# Reading a Mixed-Charge Surface: Edits to a Minibinder for a Copper Chaperone

The target is the cytochrome c oxidase copper chaperone from the fungus Puccinia, one of the proteins that help deliver copper to the respiratory enzyme. Its binding site poses a mixed chemical problem. Basic residues (K16, K18, K27, R28, R30) lie close to two acids, D31 and D32, while F34, L35 and P39 offer a greasy patch and C20, C21 and P24 a compact, weakly polar one. A binder must match charge in some places and exclude water in others.

The binder is an 82-residue minibinder with four helices. Both the structures and the binding outcomes described here were computed, not measured at the bench. Each variant was built on the best design so far and compared with it.

Target sequence: MEAAQTQKVRTPPPEKLKPCCACPETKRVRDDCFLRYGPPDESKESTIKCAELIAAHRACMAQHGFNI

Starting binder sequence: PIFPFKRNREKYARKKSWLLEDLSPEEQEELLDALVEGDDEEEGRRRFKEAMKRIAPEQPEAAERTAEDIFDKVEIIAEREQ

Folding the sequences together gives this model.
Amino acid sequence: MEAAQTQKVRTPPPEKLKPCCACPETKRVRDDCFLRYGPPDESKESTIKCAELIAAHRACMAQHGFNI
Amino acid sequence: PIFPFKRNREKYARKKSWLLEDLSPEEQEELLDALVEGDDEEEGRRRFKEAMKRIAPEQPEAAERTAEDIFDKVEIIAEREQ
Repeated sequence: MEAAQTQKVRTPPPEKLKPCCACPETKRVRDDCFLRYGPPDESKESTIKCAELIAAHRACMAQHGFNI
Repeated sequence: PIFPFKRNREKYARKKSWLLEDLSPEEQEELLDALVEGDDEEEGRRRFKEAMKRIAPEQPEAAERTAEDIFDKVEIIAEREQ
């Protein structure tokens, strides 16, 4: 005897949401910080100074299903 | 007058992708083309916004805000490269 598995509508992917434009506010403030201190590839200072803004943007993108 | 960021377009595309990081290579090329096509800064900005709205047509307000901000930052970066 096998328990019935609920086969329901799967979580749909974000169909029309583009990653470039999903989180414009967090991107803007993160990019402001990168502009001030340099991007992380070019500056260790920005990985420290911009860490909270990087994390906030990453979290916003993750809420929309985008892993950056 | 010569727009400084026109001469830096290819260098920018190869090096400064953090502004365009969430875009496909094709989308990045379209935006870079728009960056240099205008006769002046205002027209270049308009073309950039139009290109971004074509990329994300279902989010036109977010696309416009994103494009405006990217364009402003490209301008600042290009000025520094002078």

## 1. Q59Y

The Q59Y variant, set against the best design so far, was predicted to be a weaker binder of the target. Binder Q59, in a loop, had packed on target L17 and used its side chain to hydrogen-bond the backbone of target K18 and C21. Y59 packed on target K16 and L17 but made neither hydrogen bond, and binder A62 lost its contact with target C21. The likely cost was the lost polar pairing, which the aromatic ring did not replace. Q59 stayed.

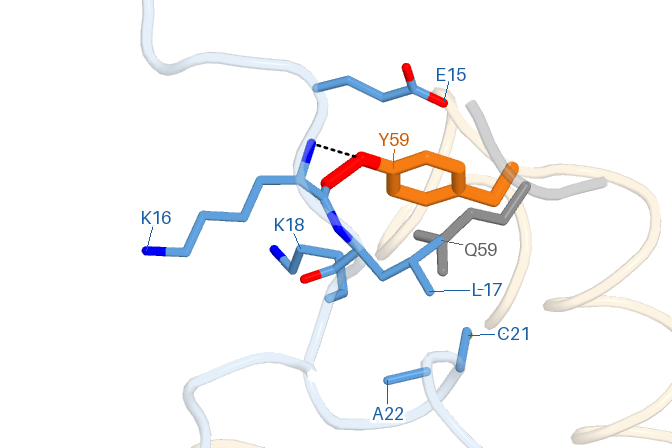
Q59Y with target residues E15, K16, L17, K18, C21 and A22; the old side chain is gray, the new one orange and the target blue. Only one of the repeated predictions is pictured each time, with dashes for its possible hydrogen bonds; the description keeps to bonds found in a majority of the models.

## 2. W18E, L19F, K73M

Against the target, the W18E, L19F, K73M variant was predicted to perform far worse than the best design so far. In helix 1, binder W18 had packed on target D31, F34, L35 and P39, while L19 packed on D31 and hydrogen-bonded target K27 through its own backbone. In helix 4, binder K73 had formed a salt bridge with target D32. The model found no reliable placement for the variant, so there were no new contacts to read. An acid at position 18, near target D31 and a greasy patch, probably hurt, but the three effects cannot be separated. None was kept.

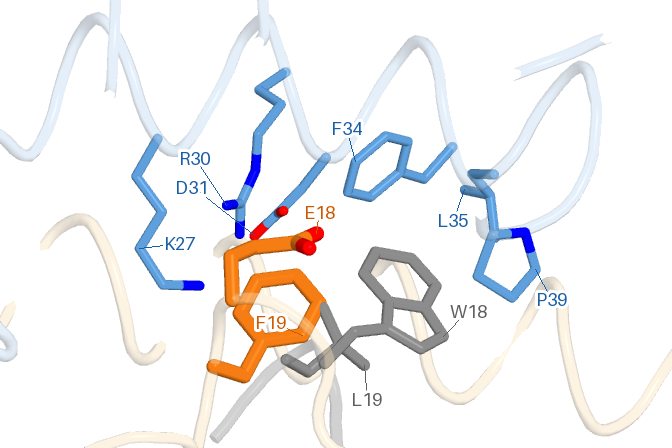
W18E and L19F, laid onto the earlier design's pose, near target K27, R30, D31, F34, L35 and P39.

## 3. L23Y

In the L23Y variant, the interaction with the target was predicted to be greatly weakened. Binder L23, in the loop after helix 1, had packed on target C20, and Y23 still did. Around it, binder D22 gained a hydrogen bond to target H57, but binder M52 lost its packing on target C21 and binder E58 came near target E15, an unfavorable pairing of like charges. The larger, more polar side chain may have disturbed its surroundings. L23 was retained.

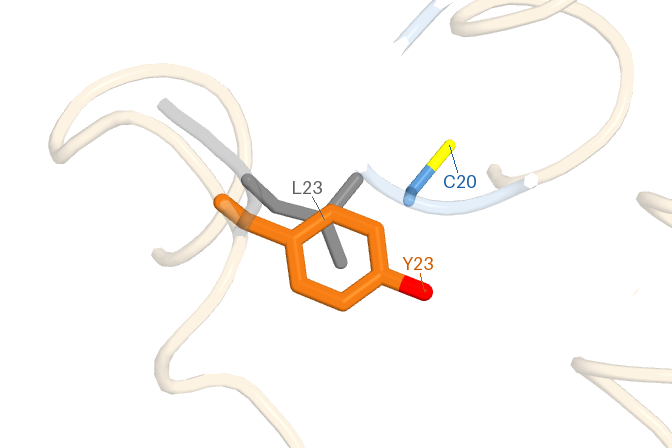
L23Y beside target C20.

## 4. E58D

Carrying E58D, the binder was predicted to bind much like the best design so far. Binder E58, in the loop before helix 4, had packed on target K16, and D58 did the same. The edit shortened the side chain but kept its negative charge, which probably explains the small effect. The best design so far kept E58.

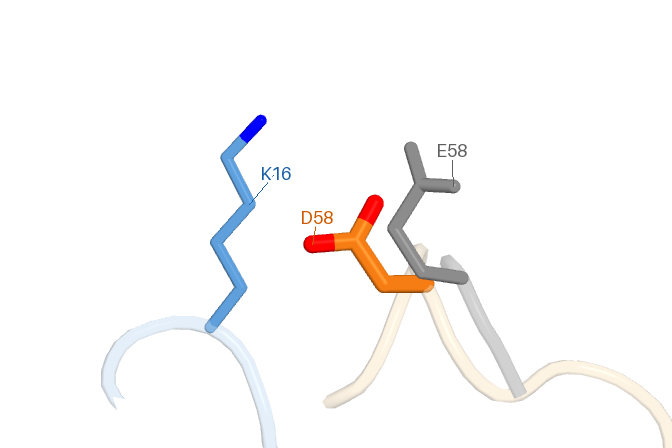
E58D beside target K16.

## 5. E21R, E27D, A56N

The E21R, E27D, A56N variant, set against the best design so far, was predicted to be a weaker binder of the target. Binder E21, in a loop, had formed a salt bridge with target R30; R21 only grazed target P40. In helix 2, D27 preserved E27's salt bridge with target K18, and in a loop N56 preserved A56's packing on target K18 and C21. Binder D22 picked up a salt bridge with target R30 but left target P19, and binder A62 lost target C21. Placing arginine where an acid had met R30 is a plausible cause, though the edits were not tested apart. All three were dropped.

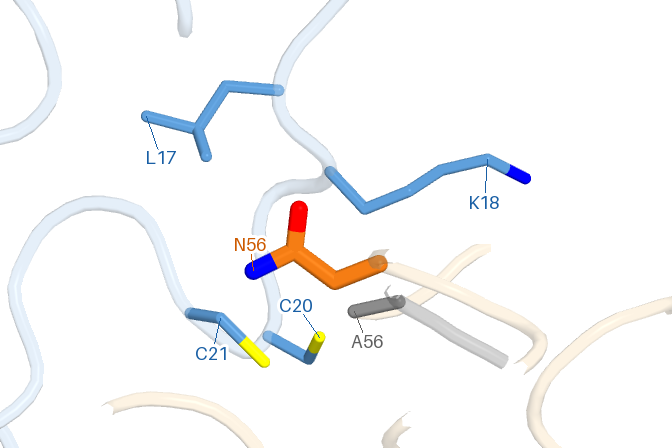
A56N near target L17, K18, C20 and C21.

## 6. A62R, I70S, R80Q

Against the target, the A62R, I70S, R80Q variant was predicted to perform far worse than the best design so far. All three positions lie in helix 4. Binder A62 had packed on target C21, I70 had made only slight contact with target K27, and the R80 side chain had hydrogen-bonded the backbone of target L35. No dependable pose emerged for the variant. A long, charged arginine in place of a small alanine may have been hard to fit, but the blame cannot be assigned. The original residues remained.

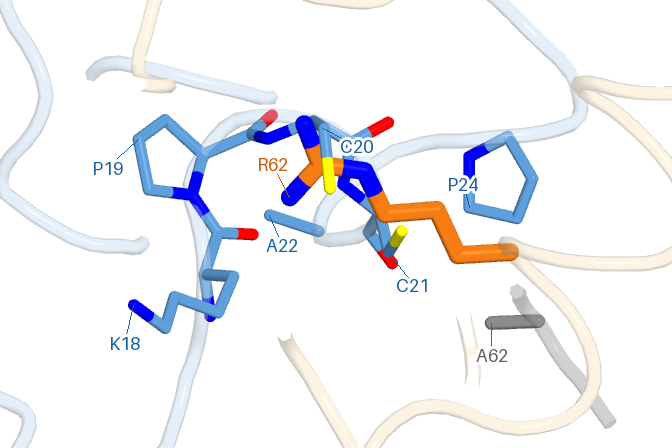
A62R, laid onto the earlier design's pose, near target K18, P19, C20, C21, A22 and P24.

## 7. I76V

In the I76V variant, the interaction with the target was predicted to be preserved. Binder I76, in helix 4, had packed on target L35, and V76 did too. Both side chains are branched and greasy, so losing one carbon probably mattered little. I76 was kept.

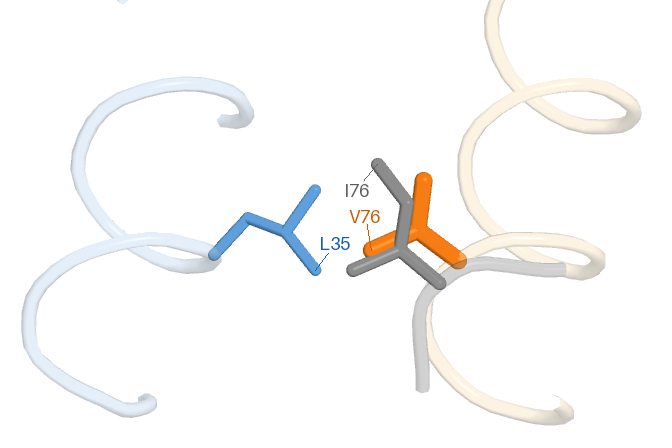
I76V beside target L35.

## 8. E58P

Carrying E58P, the binder was predicted to bind worse than the best design so far. P58 still packed on target K16, as E58 had, but binder A62 lost its contact with target C21. Proline is rigid, and may have shifted the start of helix 4; the contacts do not prove it. E58 stayed in place.

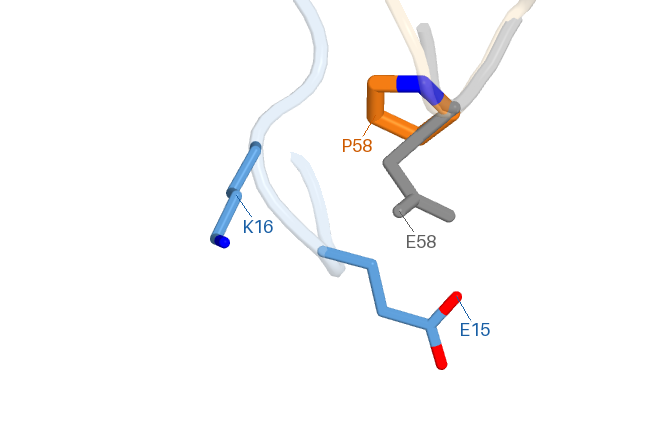
E58P near target E15 and K16.

## 9. E21Q, E58G, T66V

The E21Q, E58G, T66V variant, set against the best design so far, was predicted to be a stronger binder of the target. Q21 gave up E21's salt bridge with target R30, and G58 gave up E58's packing on target K16, leaving only slight contact with target E15. In helix 4, where T66 had only brushed the target, V66 packed on target P24 and K27. Binder Q59 also gained a hydrogen bond to the backbone of target K16. Valine's greasier side chain probably suited P24, though the gain belongs to the three edits together. All three were carried forward.

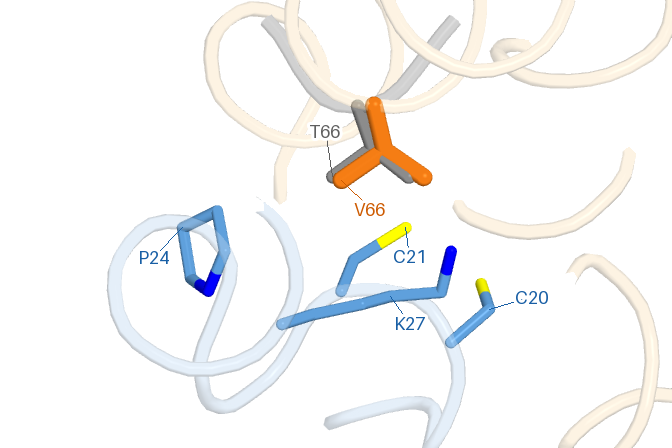
T66V near target C20, C21, P24 and K27.

## 10. I77L

Against the target, the I77L variant was predicted to perform on par with the best design so far. Binder I77, in helix 4, had packed on target L35, and L77 did the same. The two side chains are equal in size and greasiness, which fits the result. I77 was retained.

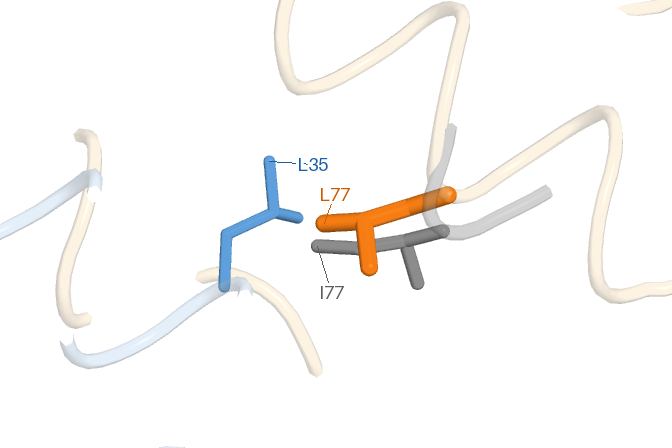
I77L beside target L35.

## 11. E75V

In the E75V variant, the interaction with the target was predicted to be preserved. Position 75, in helix 4, had no steady target contact before or after the edit. Binder Q21 gained a hydrogen bond to target R30, with no visible benefit overall. E75 was kept.

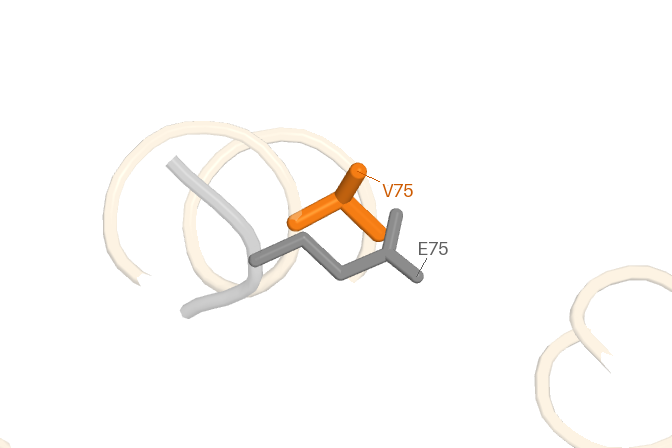
E75V, with no target residue close enough to be drawn.

## 12. E27R, V66F, R80K

Carrying E27R, V66F and R80K, the binder was predicted to bind far worse than the best design so far. Binder E27 had formed a salt bridge with target K18, V66 had packed on target P24 and K27, and R80 had packed on target L35 and hydrogen-bonded its backbone. The variant could not be placed with confidence. Arginine at position 27 would set positive charge against K18, a likely problem, but the shares of the other two are unknown. None was adopted.

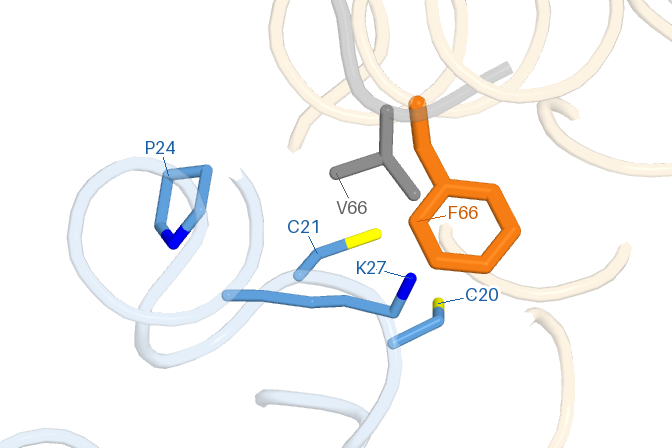
V66F near target C20, C21, P24 and K27.

## 13. K73Y

The K73Y variant, set against the best design so far, was predicted to be a weaker binder of the target. Y73 still packed on target D31, D32 and L35, and gained hydrogen bonds to D32 and to the backbone of target R28. It could not keep K73's salt bridge with D32. Near two acids, the lost positive charge probably outweighed the new hydrogen bonds, even though binder D69 no longer sat close to D31 and D32. K73 stayed.

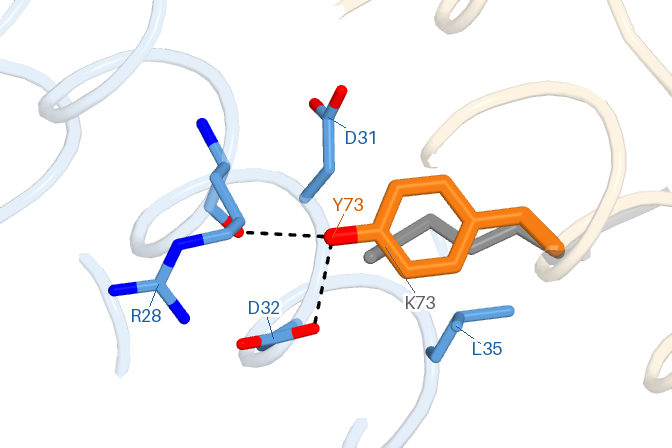
K73Y near target R28, D31, D32 and L35.

## 14. L19A, Q59D, A63P

Against the target, the L19A, Q59D, A63P variant was predicted to perform far worse than the best design so far. Binder L19 had packed on target D31 and hydrogen-bonded target K27 through its backbone; Q59 had packed on target L17 and hydrogen-bonded the backbone of K16 and K18; A63 had made slight contact with target C21. The model gave no trustworthy pose. Proline within helix 4 may have disrupted the helix, but the edits were not separated. All were discarded.

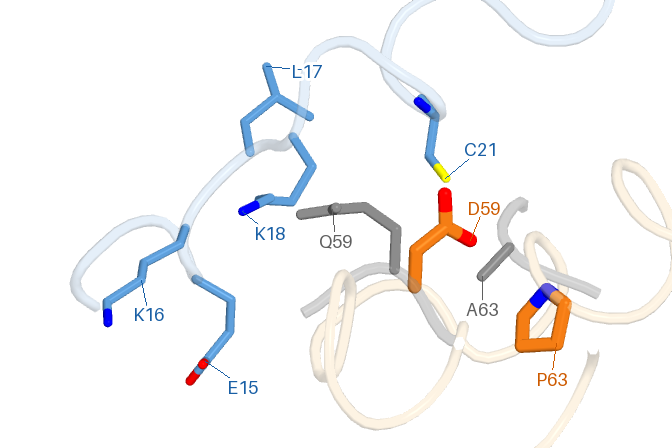
Q59D and A63P, laid onto the earlier design's pose, near target E15, K16, L17, K18 and C21.

## 15. M52Y

In the M52Y variant, the interaction with the target was predicted to be preserved. Binder M52, in helix 3, had packed on target C20 and C21, and Y52 kept both contacts. Binder A56 lost its packing on target K18 and C21, without a net change in the prediction. Both side chains are large enough to cover the cysteines. M52 was kept.

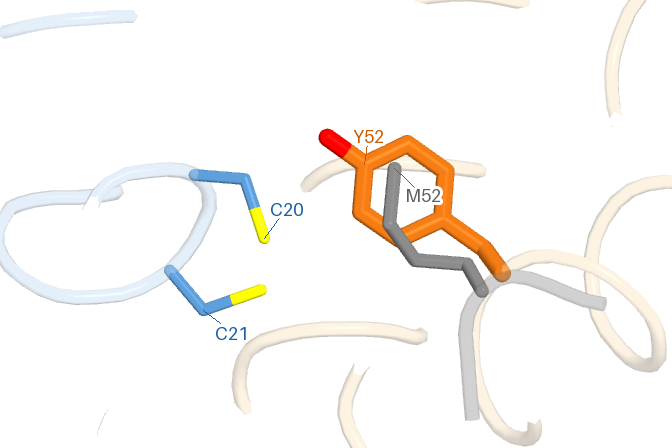
M52Y near target C20 and C21.

## 16. P1G

Carrying P1G, the binder was predicted to bind better than the best design so far. Position 1, at the loose start of the chain, had no steady target contact before or after. The one gain was elsewhere: binder R65, in helix 4, now packed on target P24. The contacts do not show how the edit led to this. P1G was carried forward.

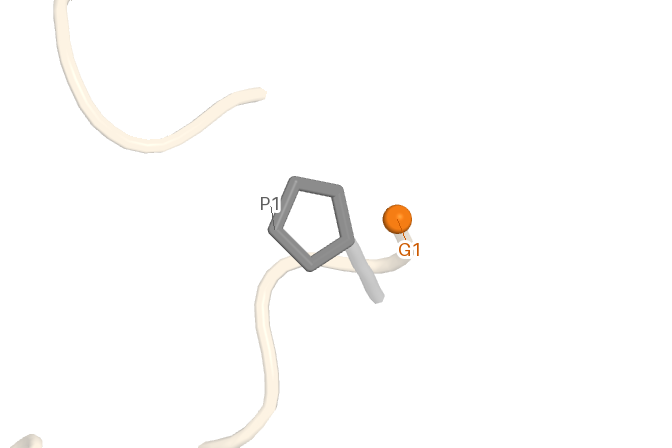
P1G, with the old binder laid onto the new pose and no target residue close enough to be drawn.

## 17. L23E, A62L, A63T

The L23E, A62L, A63T variant, set against the best design so far, was predicted to be a far weaker binder of the target. E23 still packed on target C20. L62 kept A62's contact with target P24 but lost C21, which T63 now packed on. Binder D22 gained salt bridges with target K27 and R30 and a hydrogen bond to target H57, while L19 lost its backbone hydrogen bond to K27, and M52 and A56 both left C21. Larger side chains at 62 and 63 may have disturbed the close packing, but no single edit can be blamed. None was kept.

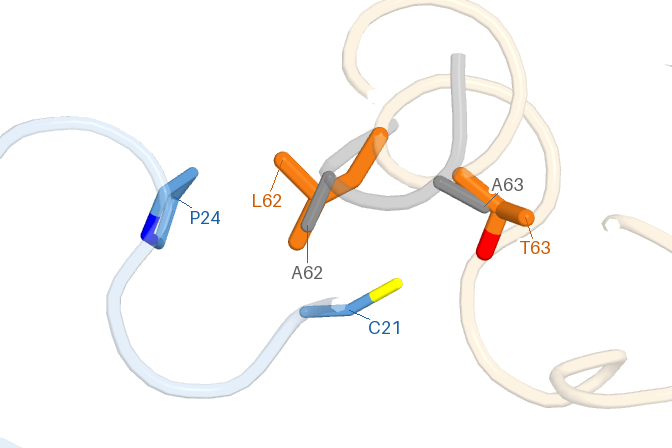
A62L and A63T near target C21 and P24.

## 18. W18G

Against the target, the W18G variant was predicted to perform far worse than the best design so far. W18 had packed on target D31, F34, L35 and P39; G18 made only slight contact there. Binder L19 lost its backbone hydrogen bond to target K27, and R65 left target P24. New salt bridges, from binder K15 to target E42 and from binder D22 to target K27, did not make up for this. Glycine has no side chain to cover the greasy patch. W18 stayed.

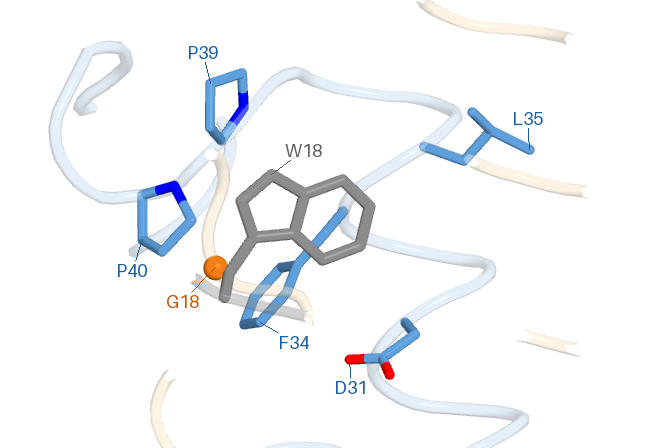
W18G near target D31, F34, L35, P39 and P40.

## The final design

The overall best was the design carrying P1G, E21Q, E58G and T66V, predicted to bind better than the start.

Final binder sequence: GIFPFKRNREKYARKKSWLLQDLSPEEQEELLDALVEGDDEEEGRRRFKEAMKRIAPGQPEAAERVAEDIFDKVEIIAEREQ

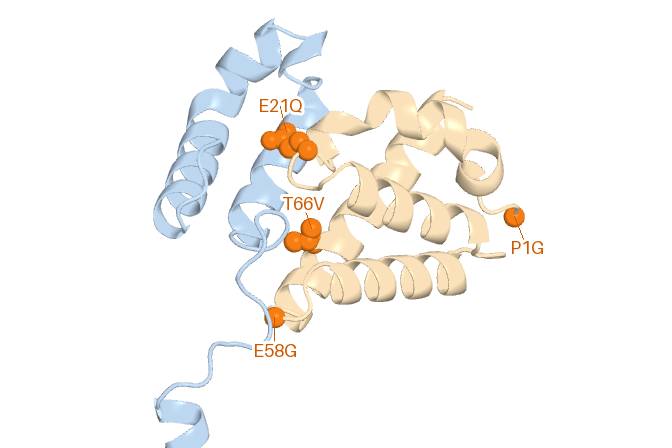
The whole final complex, with the target pale blue, the binder pale orange and the side chains that differ from the start as orange spheres.

## What this target wants from a binder

The predictions favor a large aromatic side chain at binder position 18, covering target F34, L35 and P39. Glycine alone was very costly there, and glutamate failed in company. Beside it, positions 76 and 77 need greasy, branched side chains against target L35, and small changes among them were tolerated.

Charge should be matched locally. Position 73 favors lysine facing target D31 and D32; tyrosine's hydrogen bonds were not enough. An acid at position 27 suits target K18, though its edits were only tested in groups. The salt bridge from E21 to target R30 proved dispensable, at least alongside E58G and T66V.

Near the cysteines, position 23 favors leucine, position 52 accepted methionine or tyrosine, and position 59 favors glutamine, which can reach the target's backbone. Small alanines at 62 and 63 are the cautious choice, since every replacement came in a group that fared far worse. Valine at 66 appears to suit target P24, again on grouped evidence.

What to avoid is filling compact spots with bulk, placing like charges together, or trading away the tryptophan for scattered salt bridges. A kept contact is no guarantee either: L23Y still touched target C20 and was predicted to bind far worse. Nor is contact everything, since P1G helped from a position that never steadily touched the target.